The target is a bacterial GIY-YIG nuclease family protein, possibly a single domain of it: MQQWWYVYILECANGKHYYGFTSNLKDRIRRHNEGLAQSTRNWRPVRLVCSIALRDKSLALAFEKFLKSGSGRAFSKKRLLATAVILKPSHPKKSP

The starting design is an 85-residue minibinder: MSKKIKKELKEGAKIVASFLNKIKKFAGEDEEEIDVKIVFAFRDEDGNEEIFESPPQKIPKSLKYTEKELLKQFEEFYEKNIKNQ

The site has two parts. The binder's first strand pairs with a target strand through backbone hydrogen bonds to S51, A53 and the following loop residue R55. Alongside it, the binder's first helix covers a hydrophobic target surface that includes I52, L54, L59, F63, F66 and F75. All structures and changes in binding described here come from computation, not experiment. Each variant is compared with the parent sequence, the best design up to that point.

## S18A

What happens when S18, in the binder's first helix, loses its hydroxyl? S18A ranks about level with the parent sequence and is not kept. Serine only grazes target F75 and R79, while alanine rests against R79. Elsewhere, a contact with target L87 and a hydrogen bond to target K26 disappear.

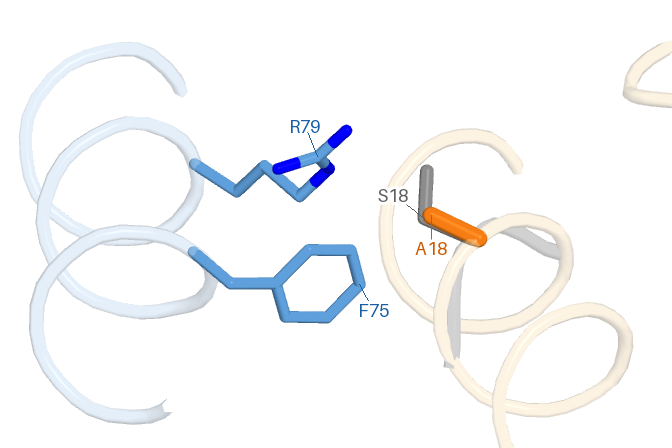
S18A is shown with the old side chain in gray, the new one in orange, and target F75 and R79 in blue. The close-ups each come from a single predicted structure, whose polar contacts are dashed; some don't hold up in repeat predictions, and the text doesn't count them.

## I82S

Can serine stand in for I82 in the binder's terminal loop? I82S is computed to be neutral, so isoleucine stays. The contact with target P89 is lost, as is packing elsewhere against target L87 and R47. Gains at target I86 and V49 may compensate.

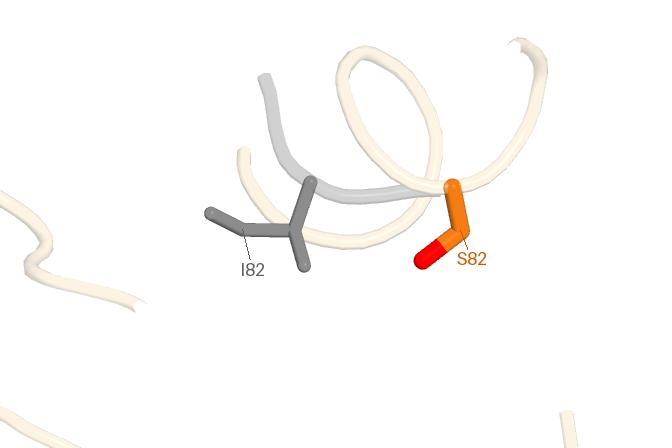
I82S is shown with the old binder superimposed on the new pose.

## F42L

Does position 42 in the binder's first strand need its ring? F42L leaves the ranking essentially unchanged and is set aside. Phenylalanine lies against target L87, whereas leucine makes no lasting contact and the binder moves on the target. The ring's contact appears dispensable.

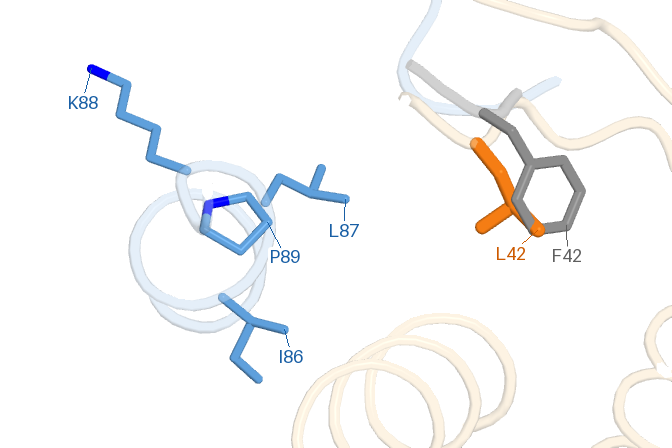
F42L is shown with target I86, L87, K88 and P89.

## V39I

What does an extra carbon do at position 39, in the binder's pairing strand? V39I is predicted to stabilize the complex and becomes the parent sequence. Like valine, isoleucine touches target Y6 and S51 and forms a backbone hydrogen bond with S51, although it gives up target L25.

The binder settles into a new position, with A41 gaining a backbone hydrogen bond to target V49. Binder E11 and A27 meet target I86 and L59, respectively, while binder L9 and F42 leave target L87 and binder E49 loses its hydrogen bond to target L48. Isoleucine keeps the beta branching that suits a strand, and the benefit may come from extended strand pairing.

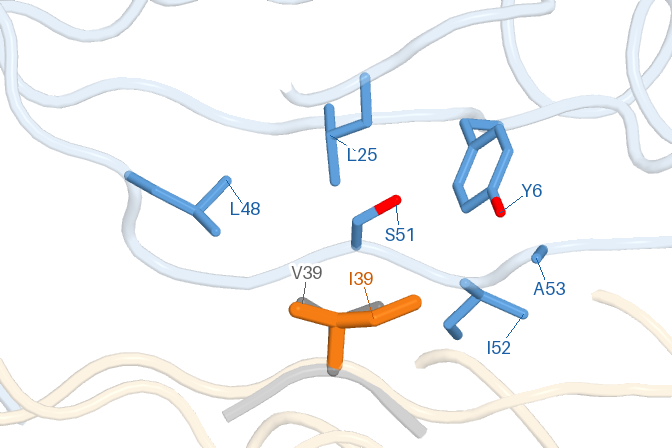
V39I is shown among target Y6, L25, L48, S51, I52 and A53.

## K7R

How does arginine compare with lysine early in the binder's first helix? K7R ranks much the same as the new parent sequence and is dropped. The charge is preserved, but lysine's contact with target I86 is not. Binder V16 gains target C50 as binder A27 loses target L59, perhaps an even trade.

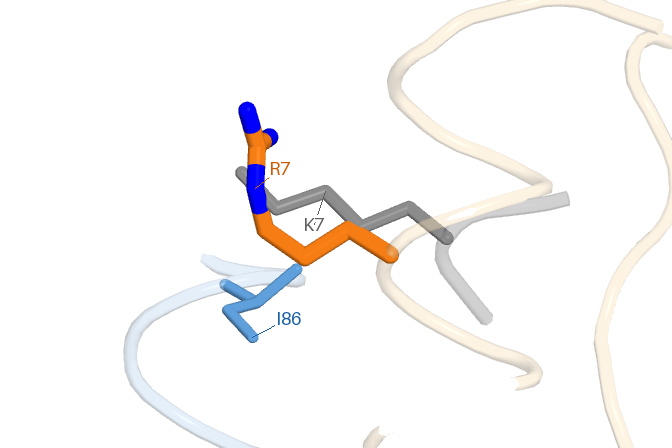
K7R is shown with target I86.

## E8D

What if the neighboring acidic side chain is shortened? With E8D, predicted stability hardly changes, and the parent sequence stands. Glutamate leans on target L87, while aspartate only brushes target I86. As with F42L, contact with L87 seems to count for little.

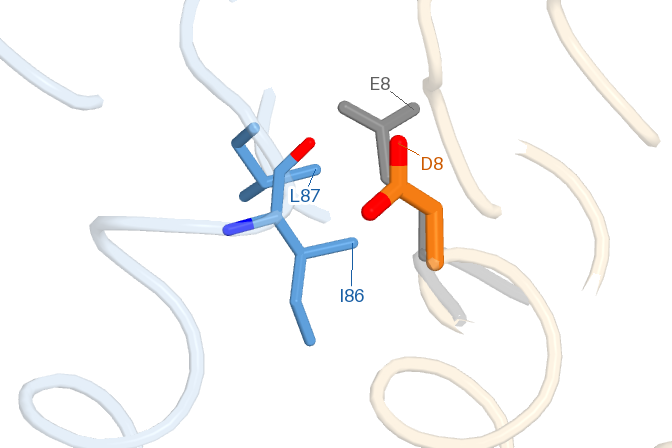
E8D is shown with target I86 and L87.

## F26H

Can histidine replace F26 near the end of the binder's first helix? F26H ranks neither higher nor lower and is not adopted. Phenylalanine spans target A62, F63 and F66, while the smaller, more polar ring retains only F66. That remaining contact may be enough here.

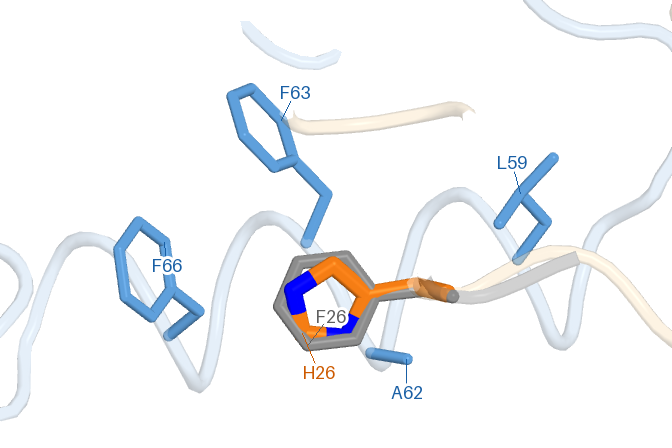
F26H is shown with target L59, A62, F63 and F66.

## L20K

How does the binder's first helix respond to a charge at position 20? L20K is predicted to destabilize the complex greatly, and leucine is retained. Leucine sits against target I52, which lysine scarcely reaches. Binder F26 also loses target A62, and binder A27 and I34 lose target L59, though binder S18 gains target F75. A likely explanation is that a charged group is costly to bury against this nonpolar surface and disturbs the packing nearby.

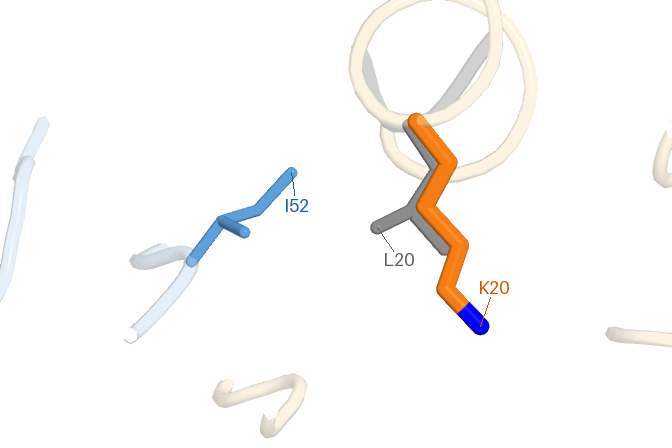
L20K is shown with target I52.

## R43K

Does it matter which basic residue occupies position 43 of the binder's first strand? R43K has no appreciable effect on the ranking and is not carried forward. Arginine lies close to the similarly charged target R47, while lysine has no persistent partner. Any relief of repulsion seems too small to register.

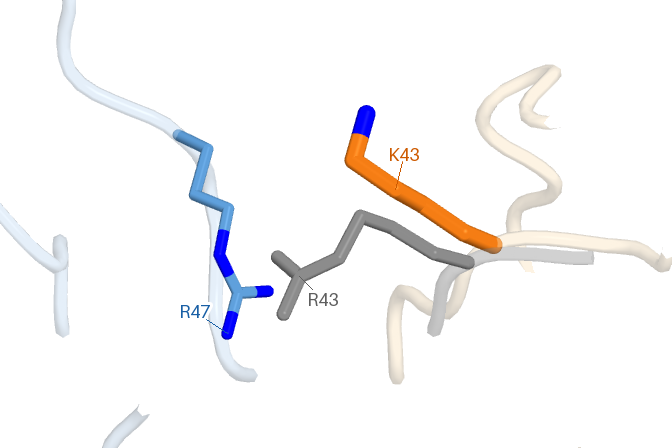
R43K is shown with target R47.

## A41Y

What does a large aromatic side chain do at binder position 41? A41Y is computed to be unfavorable, so alanine stays. Both residues contact target L48, but with tyrosine the backbone hydrogen bond to target V49 is gone. Binder A27 also leaves target L59, and new contacts elsewhere with target C50, L67 and Y6 do not rescue the variant. The ring's bulk may pry apart this end of the paired strands.

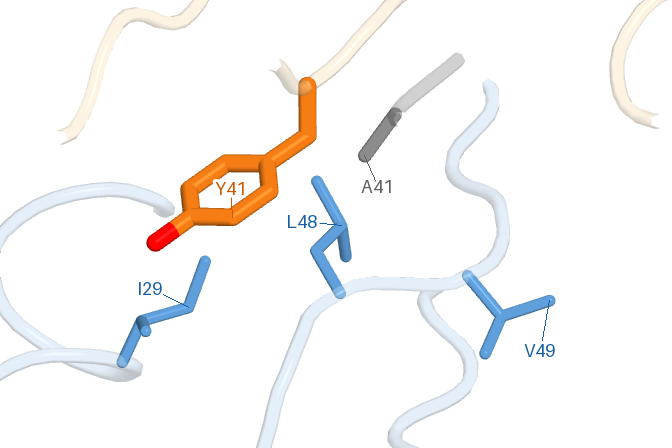
A41Y is shown with target I29, L48 and V49.

## K37Q

Is the charge of K37 important to the binder's pairing strand? K37Q is computed to be about neutral, leaving the parent sequence in place. Glutamine gives up lysine's hydrogen bond to target Y6 and its packing against target A53. It keeps the contact with target W4 and the backbone hydrogen bond to A53, which may be the more important interactions.

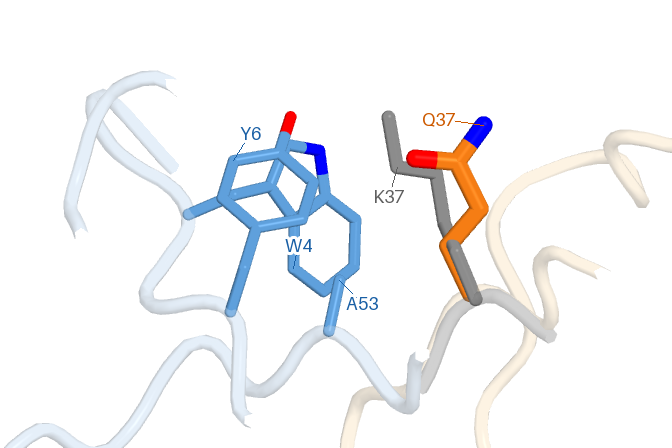
K37Q is shown with target W4, Y6 and A53.

## E67H

What follows from placing histidine at position 67, in the binder's second helix? E67H ranks better and joins V39I in the parent sequence. Neither glutamate nor histidine makes a sustained contact with the target, and the only gain is between binder V16 and target C50. The contacts do not explain this result, since K7R gains the same interaction without ranking higher. An indirect effect on the binder's fold or charge is possible.

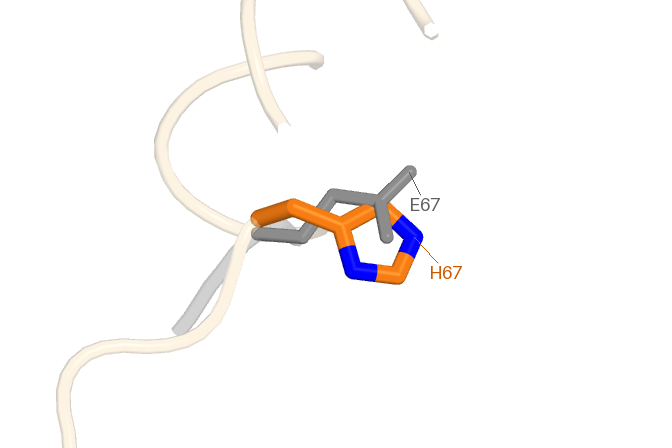
E67H is shown with no target residue near enough to draw.

## G12L

What happens when G12 in the binder's first helix acquires a side chain? G12L ranks lower than the parent sequence and is discarded. Glycine has no regular target partner, and leucine merely skims target V49 and T83. Binder F40 replaces V16 against target C50, and binder F19 gains target I52. The added bulk may disturb the seating of the helix while offering little packing of its own.

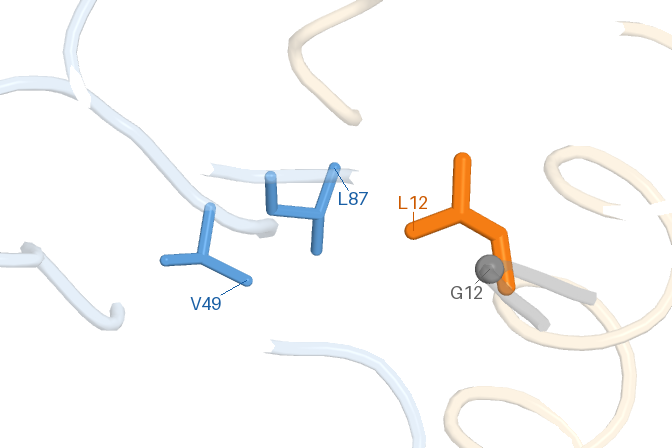
G12L is shown with target V49 and L87.

## E49L

How does a hydrophobic residue fare at position 49, in the binder's second strand? E49L ranks far worse, and glutamate remains. Glutamate makes glancing contact with target R47 and L48, and leucine holds on to neither. The binder is displaced, with I15 losing target L80 and V16 losing target C50. Attraction between glutamate and target R47 may help orient the binder, but such light contacts do not fully explain so large an effect.

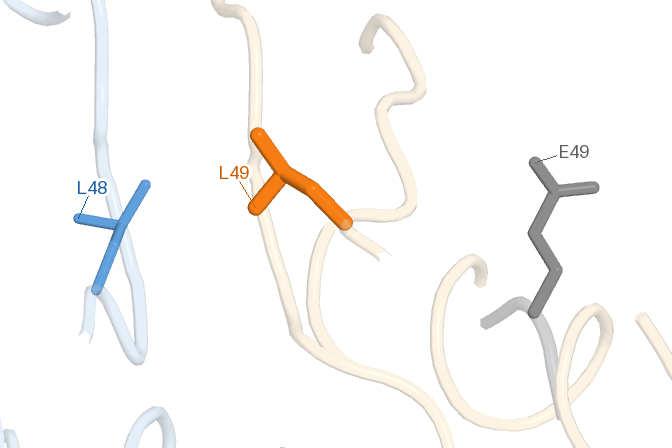
E49L is shown with target L48, with the old binder superimposed on the new pose.

## S18A on V39I+E67H

Does alanine at binder position 18 behave differently in this background? S18A again has little effect on predicted stability and is left out. Serine and alanine both rest against target R79 here, suggesting that the hydroxyl adds little.

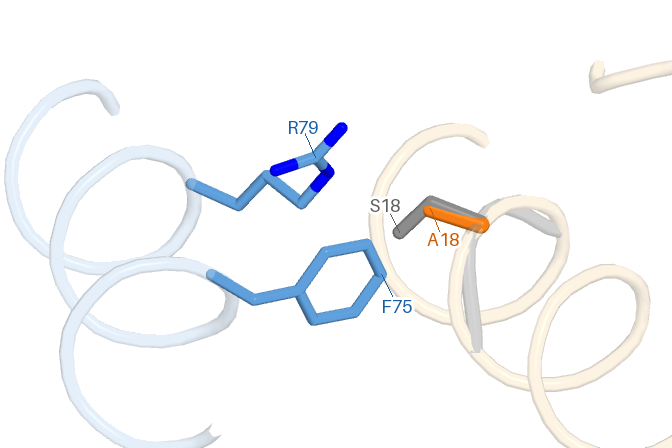
S18A is shown with target F75 and R79.

## K25E

What does reversing a charge do at position 25 of the binder's first helix? K25E ranks on a par with the parent sequence, which is retained. Neither lysine nor glutamate engages the target consistently, which probably explains why either charge is tolerated.

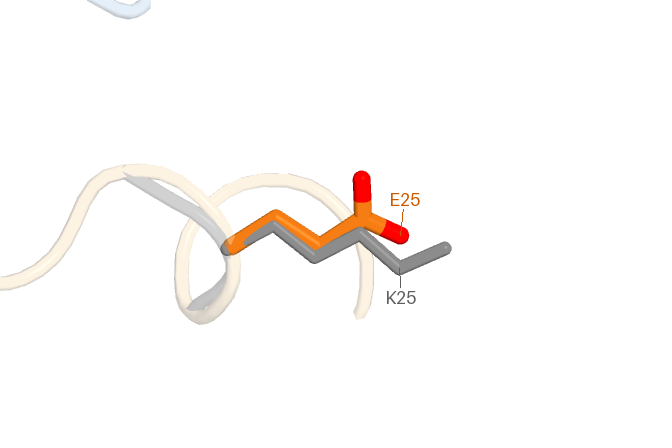
K25E is shown with no target residue within drawing distance.

## The resulting design

The best design overall is V39I+E67H, which ranks better than the start and has a confidently predicted interface: MSKKIKKELKEGAKIVASFLNKIKKFAGEDEEEIDVKIIFAFRDEDGNEEIFESPPQKIPKSLKYTHKELLKQFEEFYEKNIKNQ

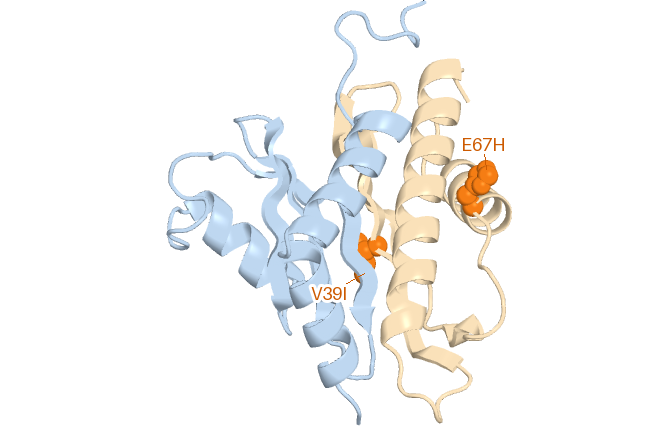
The final complex is shown with the target in pale blue, the binder in pale orange, and the side chains of V39I+E67H as orange spheres.

## What this target wants

The predictions favor a binder that pairs a strand with the target's strand and lays a helix over the adjoining hydrophobic surface. Binder D35, K37, I39 and A41 form backbone hydrogen bonds with target R55, A53, S51 and V49, respectively. Along this binder strand, isoleucine is preferred to valine at 39 and small alanine to tyrosine at 41, while lysine and glutamine both serve at 37.

On the helix, the modelled interface relies mainly on nonpolar side chains. Binder L20 covers target I52, and binder F26 lies against target F66, where histidine also serves. Binder I15, V16, F19 and I23 cover a target surface including C50, L54, F63, F75 and L80, although no variant tests them. Away from the main interface, the predictions favor histidine over glutamate at binder position 67 and glutamate over leucine at 49, for reasons the contacts leave uncertain.

The binder mutations most strongly disfavored in the predictions are a positive charge in place of L20 and a hydrophobic leucine in place of E49. Bulky replacements for G12 and A41 are also computed to be unfavorable, so both positions are probably best kept small.